# Shaping a minibinder for a Streptomyces TOBE domain-containing protein

A phenylalanine on a β-strand is the landmark of this site on a TOBE domain-containing protein from Streptomyces. The starting minibinder, 81 residues long, paired a strand alongside it and laid a helix against its ring. Every structure and binding outcome here was computed, and none came from experiment.

Target sequence: MYVTHDQAEVMSLSDRIAVFMHGRLQQVGTPTEIYETPATPEVAGFIGRCNLLEGRVDSTEGETVQVELAKTGQRLRVAGVCSAGSSATVGLRSERITLTDRADAPHDGAVNVLRARIEQCSYTGARFEYELSVGGLRVHAESPVRHTDGEINLIIRPDDCLLFPAQV

Starting binder: SSEELEREERELLRLIRELARLLEKHGEDDPSIGFEPREDEDGEYYPALIVLRKDRSRYPREIRRALRRIRRAIERIERRR

Folding the sequences together gives this model.
Amino acid sequence: MYVTHDQAEVMSLSDRIAVFMHGRLQQVGTPTEIYETPATPEVAGFIGRCNLLEGRVDSTEGETVQVELAKTGQRLRVAGVCSAGSSATVGLRSERITLTDRADAPHDGAVNVLRARIEQCSYTGARFEYELSVGGLRVHAESPVRHTDGEINLIIRPDDCLLFPAQV
Amino acid sequence: SSEELEREERELLRLIRELARLLEKHGEDDPSIGFEPREDEDGEYYPALIVLRKDRSRYPREIRRALRRIRRAIERIERRR
Repeated sequence: MYVTHDQAEVMSLSDRIAVFMHGRLQQVGTPTEIYETPATPEVAGFIGRCNLLEGRVDSTEGETVQVELAKTGQRLRVAGVCSAGSSATVGLRSERITLTDRADAPHDGAVNVLRARIEQCSYTGARFEYELSVGGLRVHAESPVRHTDGEINLIIRPDDCLLFPAQV
Repeated sequence: SSEELEREERELLRLIRELARLLEKHGEDDPSIGFEPREDEDGEYYPALIVLRKDRSRYPREIRRALRRIRRAIERIERRR
């Protein structure tokens, strides 16, 4: 997939963006709409950095669903509506994942906590970028601070997840 | 109908390609169109992103006309879906 050379400039200067991919008009909206509410996993993956994780909806509870990730069996609470039993893709923007070295995970039930291992760290001049392994699944995250190598917790709010139900 | 939507999307593709040729003809270095790395059967990159700027006053007349056609084609597609 090929993207224009300067996504940041495009996002800051445009009134509207039309995403046309694979011969089809995928989405039209403001830069904020395209970034924050991408219509498809393809749009999410095309604009910015987004982890796309395949899974199945185990259960629903109000306006959240629980998604079991296909490769690891781990579960995420994700804001959105989707029928139990449906396949779905969960999108996680790299900058919306919080990394913490703390041994204790938050336990109020408001957030998802995933245990990960740091595979790589690189500095981009403003933030640290991490390649992480979550039960063998590759996840990219950004952090304003450097973390000690080894094990780390990922804190993910249900509202920061993108939910893409399988196409019917 | 599904055939009408497909026809409109093919027309939009042609309009985007025409815009790309006009931009090159006039020496415009403008990020109005992003491209996928794949070529179609005519050997051109497949468009993947279209930036719809509000202020088009700096473009030559034929580029402004091409942009207007693209905007209208997008509006027709959106009305159908």

All substitutions were in the binder. Each design was built on and compared with the working design, the best up to that point.

## Design 1

Combining p.Ile16Thr, p.Phe35Asp, p.Tyr46Phe and p.Lys54Leu was predicted to impair binding severely. The pose shifted, position 46 largely withdrew from target His22 and Gly23, and loop residue 54 lost its backbone hydrogen bond to target Asp15. Thr16 still met target Phe20, and no single culprit could be identified.

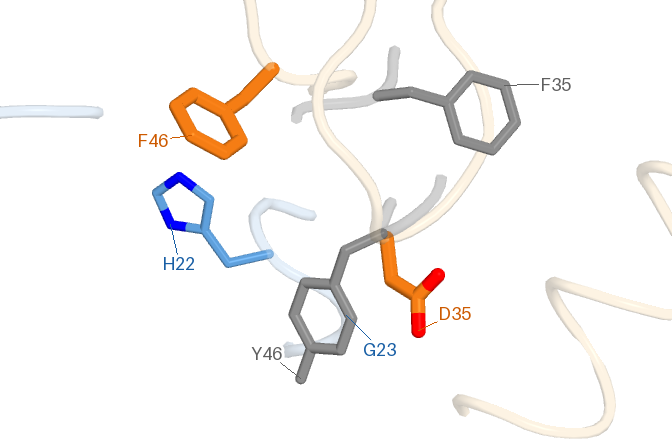
Substitutions p.Tyr46Phe and p.Phe35Asp with target His22 and Gly23, the old binder overlaid on the new pose; old side chains are gray, new ones orange and target residues blue. Dashes in these pictures mark polar contacts in a single prediction; some don't hold up in repeat predictions, and the text doesn't count them.

## Design 2

With p.Glu9Asn, p.Arg71Glu, p.Glu78Leu and p.Arg81Gln, the binder was predicted to bind more tightly. In the first helix, Asn9 gave up a salt bridge to target Arg24 but kept the hydrogen bond to the target's Leu25 backbone. In the second, position 78 moved from target Val28 to Leu25, a plausible hydrophobic match for its new leucine. Glu71 and Gln81 made little or no contact. All four were carried forward.

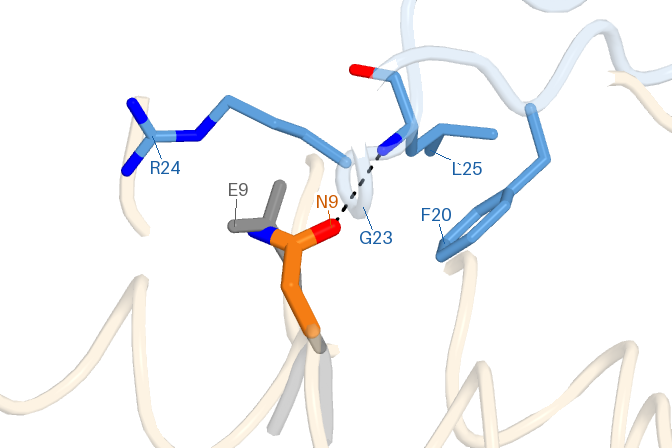
Substitution p.Glu9Asn near target Phe20, Arg24 and Leu25.

## Design 3

The set p.Glu36Phe, p.Ile50Val, p.Leu52Pro and p.Lys54His had a negative predicted effect. The pose moved, and the binder's second strand lost its backbone hydrogen bonds to target Ala18 and Arg16. Proline lacks an amide hydrogen, so Pro52 may have disrupted the pairing, though it was not tested alone.

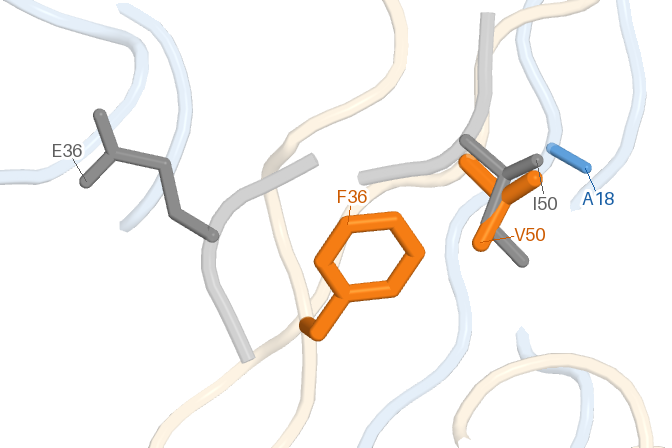
Substitutions p.Glu36Phe and p.Ile50Val with target Ala18, the old binder overlaid.

## Design 4

On its own, p.Val51Gln left predicted binding about the same. Valine had rested against target Val10 and Ser14, whereas glutamine only grazed target Met11 and Arg16. The valine's packing therefore seemed dispensable, but the working design stayed as it was.

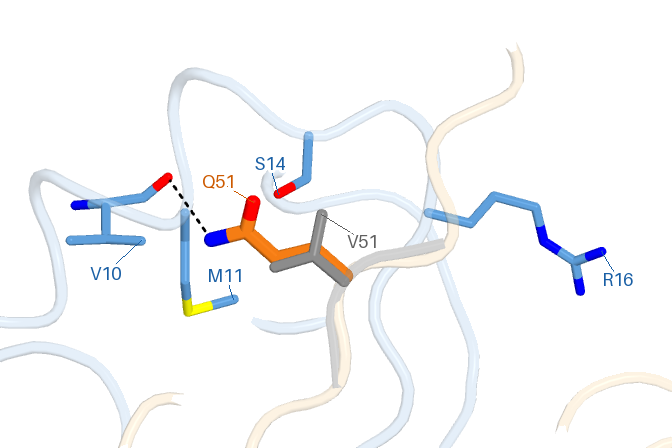
Substitution p.Val51Gln among target Val10, Met11, Ser14 and Arg16.

## Design 5

A binder carrying p.Asn9Val, p.Gly34Phe, p.Tyr46Ser and p.Val51Met was far less likely to bind, by the model. Phe34 and Met51 both reached target Val10. However, Val9 lost the hydrogen bond to target Leu25, Ser46 left target Met21 and His22, and binder Leu12 and Ile16 came off target Phe20. The new packing apparently could not offset those losses.

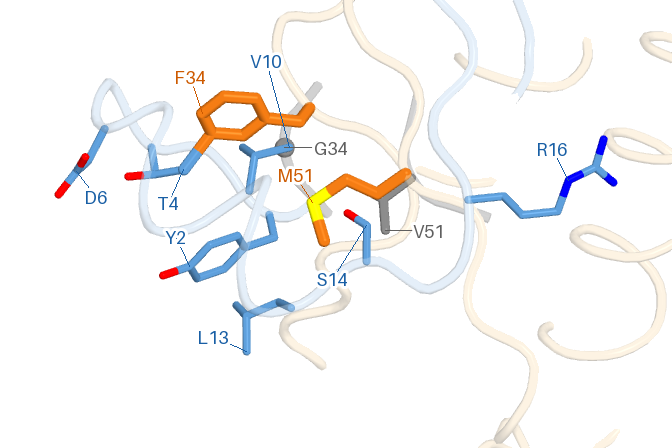
Substitutions p.Val51Met and p.Gly34Phe near target Thr4, Val10, Leu13 and Ser14.

## Design 6

The single substitution p.Ile16Asn was predicted to weaken binding. Isoleucine had reached from the first helix to target Phe20, while asparagine made no lasting contact. A small polar amide is probably a poor cover for that aromatic ring.

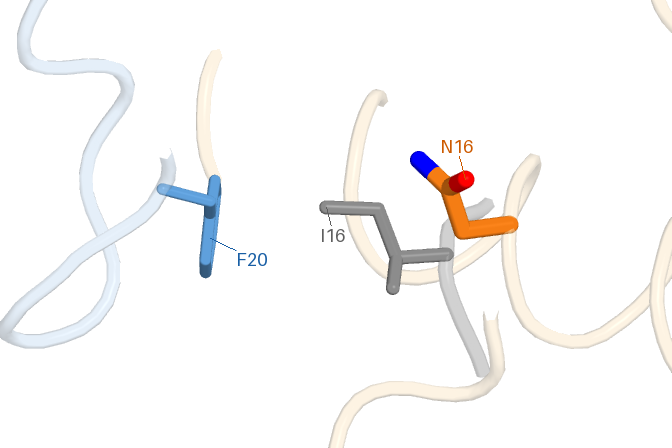
Substitution p.Ile16Asn with target Phe20.

## Design 7

Introducing p.Leu49Val made little difference to predicted binding. The shorter strand residue lost target Val19 but still met target Phe46 and Ile47. As the pose shifted, binder Phe35 gained a backbone hydrogen bond to target Met1, perhaps compensating. Leu49 stayed in the working design.

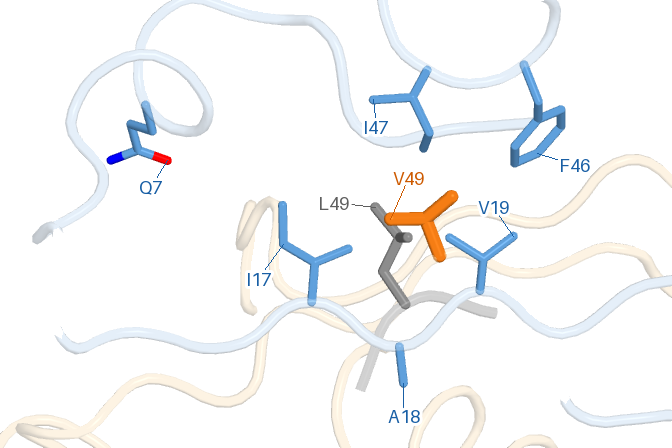
Substitution p.Leu49Val near target Val19, Phe46 and Ile47.

## Design 8

Together, p.Gly34Tyr, p.Phe35Leu, p.Pro47Ala and p.Ile50Val were predicted to improve binding. In the first strand, Tyr34 lay against target Thr4, Asp6 and Gln7, which suits a ring with a polar tip, and Leu35 reached target Met1. Neither predecessor had held a contact. Ala47 remained against target Met21 and Phe46, and Val50 kept the backbone bond to target Ala18. Binder Asp40 also gained a hydrogen bond to target His22. All four substitutions joined the working design, their separate contributions unknown.

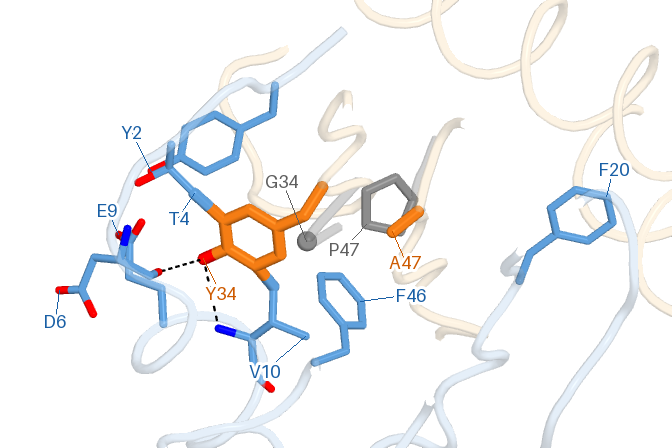
Substitutions p.Gly34Tyr and p.Pro47Ala with target Thr4, Asp6, Phe20 and Phe46, the old binder overlaid.

## Design 9

After p.Leu13Thr, p.Ile33Lys, p.Leu52Glu and p.Ile77Arg, binding was predicted to be much weaker. The model could not place the binder reliably, so the new contacts were unknown. Leu13, Leu52 and Ile77 had packed against target Phe20, Arg16 and Leu25, respectively, and making all three polar may have removed too much hydrophobic surface.

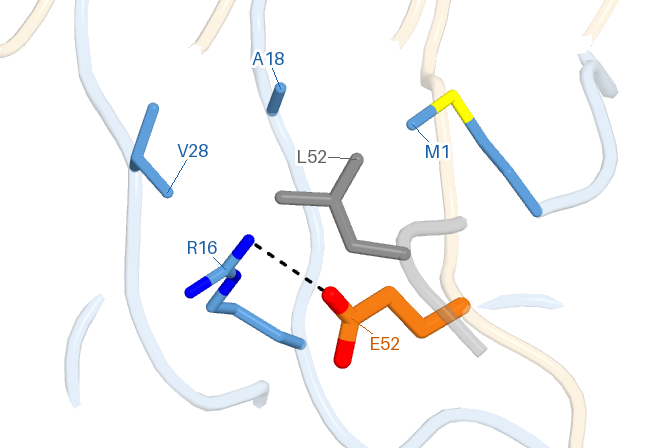
Substitution p.Leu52Glu with target Arg16, Ala18 and Val28.

## Design 10

For p.Tyr45Val, the predicted effect was roughly neutral. Tyrosine had touched target Met21 and hydrogen-bonded to target His22, while valine held neither. Binder Asp40 lost its bond to that histidine too, suggesting that these bonds contributed little. The substitution was not kept.

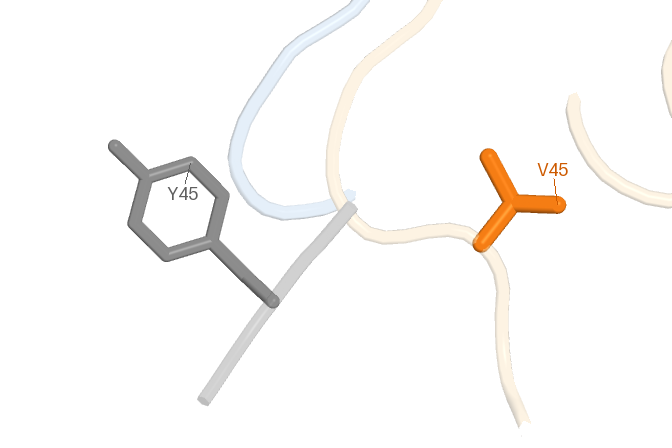
Substitution p.Tyr45Val with the old binder overlaid and no target residue near enough to draw.

## Design 11

The substitutions p.Arg38Lys, p.Tyr45Leu, p.Ala48Lys and p.Arg53Glu were predicted to impair binding sharply. Lys38 lost target Phe46 and Leu45 only brushed target His22, although Lys48 kept the backbone bond to target Phe20. Loop residue Arg53 had formed a salt bridge with target Asp15. Glutamate put a like charge there, one possible cause among several.

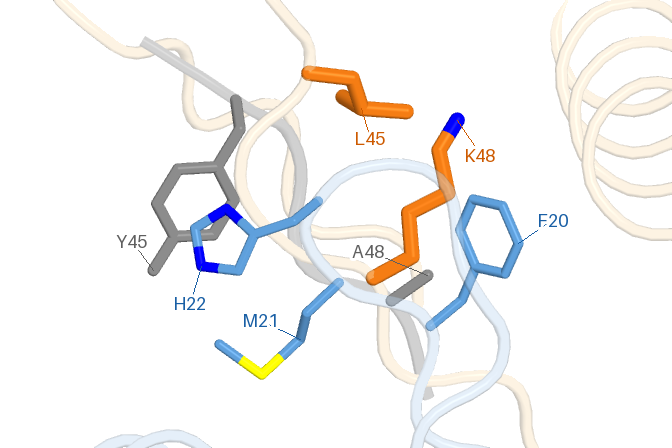
Substitutions p.Ala48Lys and p.Tyr45Leu near target Phe20, Met21 and His22.

## Design 12

With only p.Ala48Asp, the binder was less likely to bind, by the model. The backbone bond to target Phe20 survived. Contacts with target Asp6 and His22 were lost elsewhere, but design 10 had tolerated similar losses, so the contacts did not explain the result. A charge beside the ring may be unfavorable.

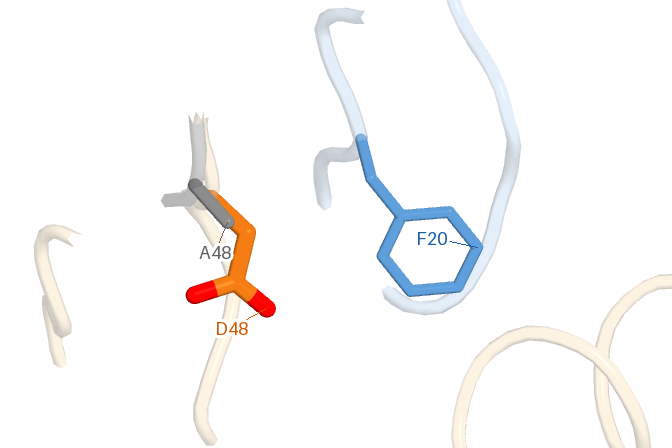
Substitution p.Ala48Asp beside target Phe20.

## Design 13

Making p.Leu35Phe, p.Tyr45Phe, p.Leu52Ala and p.Ile77Tyr together had a strongly negative predicted effect. Tyr77 still met target Leu25, but the pose shifted, Phe35 lost target Met1 and Phe45 left target His22. Ala52 lost both packing and backbone bonding with target Arg16. Leucine's bulk may help seat this end of the strand, although its role was not isolated.

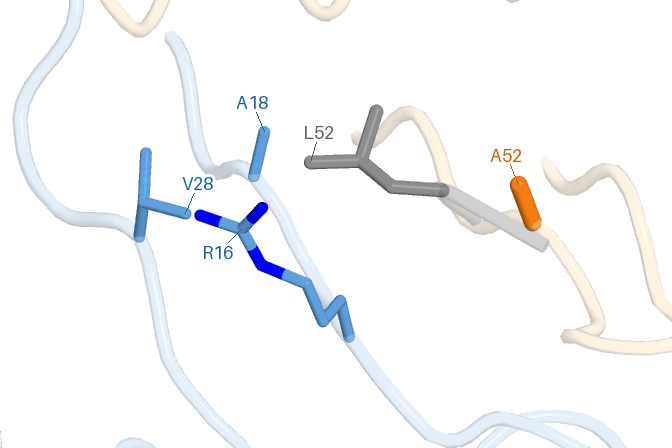
Substitution p.Leu52Ala with target Arg16, Ala18 and Val28.

## Design 14

Predicted binding held about steady with p.Asn9His, p.Glu24Asp, p.Ile33Leu and p.Arg38Gln. Like glutamate and asparagine before it, His9 hydrogen-bonded to the target's Leu25 backbone, suggesting that several polar residues can serve here. Gln38 lost target Phe46, and Asp24 and Leu33 made only glancing contact. None was carried forward.

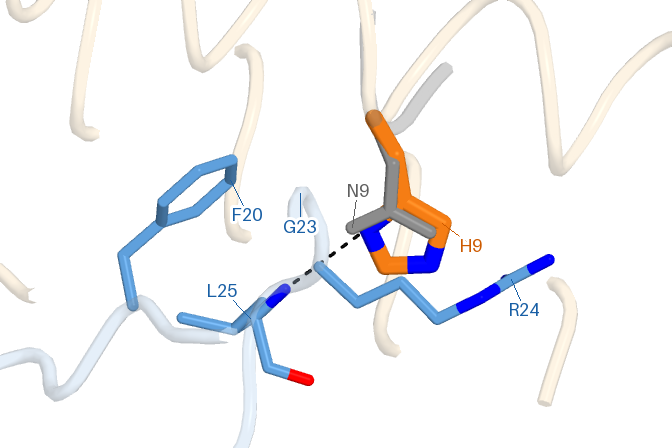
Substitution p.Asn9His near target Arg24 and Leu25.

## Design 15

The combination p.Pro31Val, p.Glu36Asp, p.Tyr45Val and p.Tyr46Glu was predicted to bind about as well as the working design. Loop residue Val31 settled against target Tyr2, Thr4, Glu9 and Val10, and Asp36 against target Phe46. Val45 lost target His22, while Glu46 gained a backbone bond to it. The added contacts brought no evident advantage, and the set was dropped.

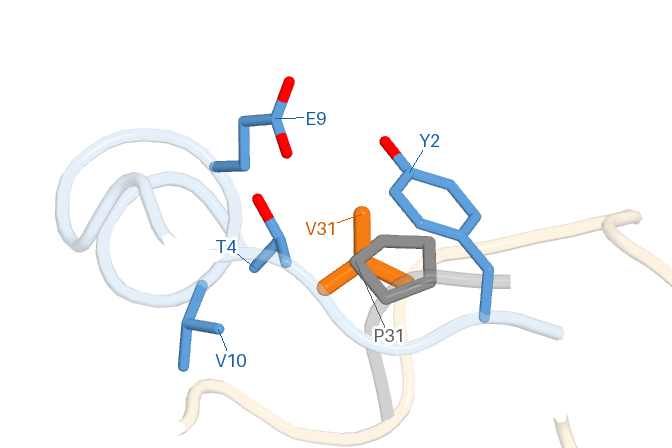
Substitution p.Pro31Val among target Tyr2, Thr4, Glu9 and Val10.

## Design 16

Carrying p.Ile16Leu, p.Arg38Ala, p.Ala47Leu and p.Ala48Pro, the binder was predicted to bind more weakly. Leu16 and Pro48 kept their contacts with target Phe20, but the pose shifted and positions 38 and 47 both lost target Phe46. Leucine and proline may have fitted the paired strand less well than the two alanines.

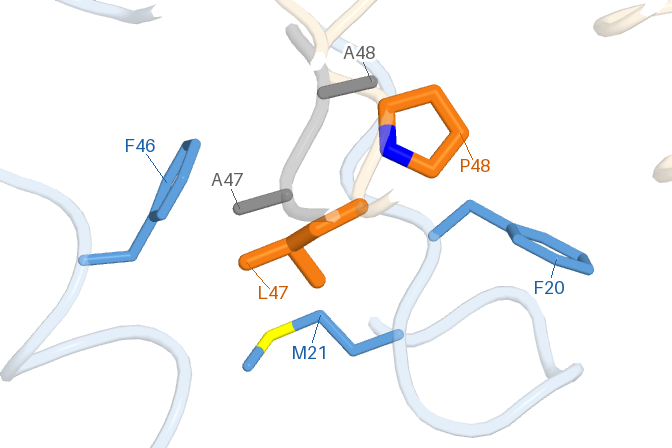
Substitutions p.Ala48Pro and p.Ala47Leu near target Phe20, Met21 and Phe46.

## Design 17

The lone substitution p.Val51Gly was predicted to improve binding. Valine had pressed against target Val10, Leu13 and Asp15, whereas glycine only skimmed the surface. Binder Leu52 gained a backbone bond to target Asp15, and Lys54 packed against that residue. Binder Arg53 traded its salt bridge for a hydrogen bond to the target's Leu13 backbone. Removing the side chain may have let the strand's end settle closer, which glutamine would not have allowed. Gly51 was kept.

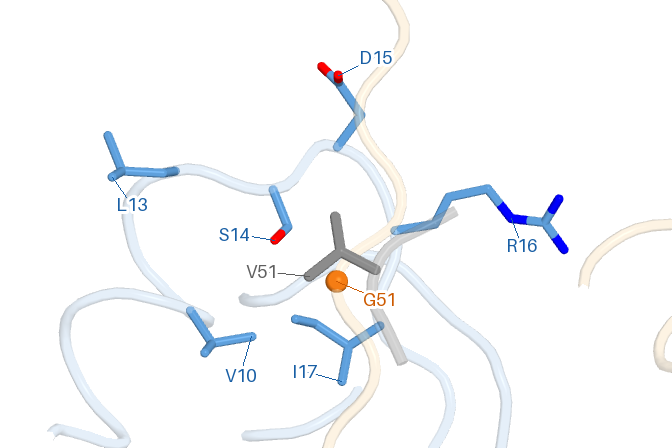
Substitution p.Val51Gly near target Val10, Leu13, Asp15 and Arg16.

## What the predictions favor

Design 17 was the best overall, combining its glycine with the substitutions of designs 2 and 8. It had a confidently modelled interface and was predicted to bind far more tightly than the starting binder.

Final binder: SSEELERENRELLRLIRELARLLEKHGEDDPSIYLEPREDEDGEYYAALVGLRKDRSRYPREIRRALRRIERAIERILRRQ

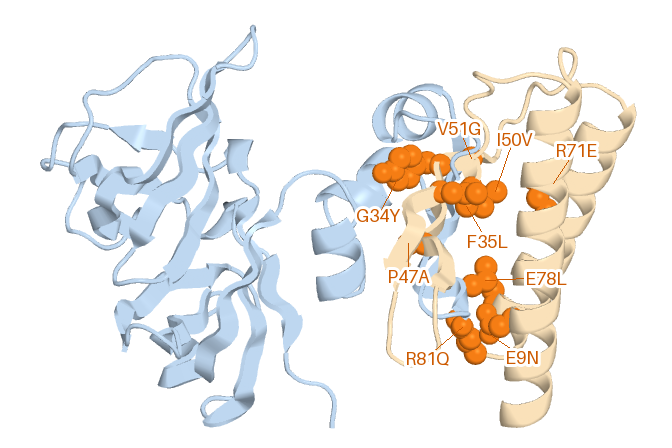
The final complex, with the target pale blue, the binder pale orange and side chains that differ from the start as orange spheres.

The predictions favor a binder strand that pairs through positions 48, 50 and 52 with target Phe20, Ala18, Arg16 and Asp15. Along it, the preferred residues were alanine at 47 and 48, leucine or valine at 49 facing target Phe46 and Ile47, glycine at 51 and leucine at 52.

Around that strand, they favor aliphatic side chains at binder positions 12, 13 and 16 over target Phe20, and at 74, 77 and 78 against target Leu25. Position 9 suited a polar residue able to bond with the target's Leu25 backbone. Tyr34 covered target Thr4 through Gln7, though it was only tested in combination, while binder Tyr45 was replaceable.

The clearest things to avoid are asparagine at binder position 16 and aspartate at 48, each predicted to impair binding on its own. Replacing Leu52, placing an acid at 53 near target Asp15, or making several hydrophobic contact residues polar also looked risky, though only within combined substitutions.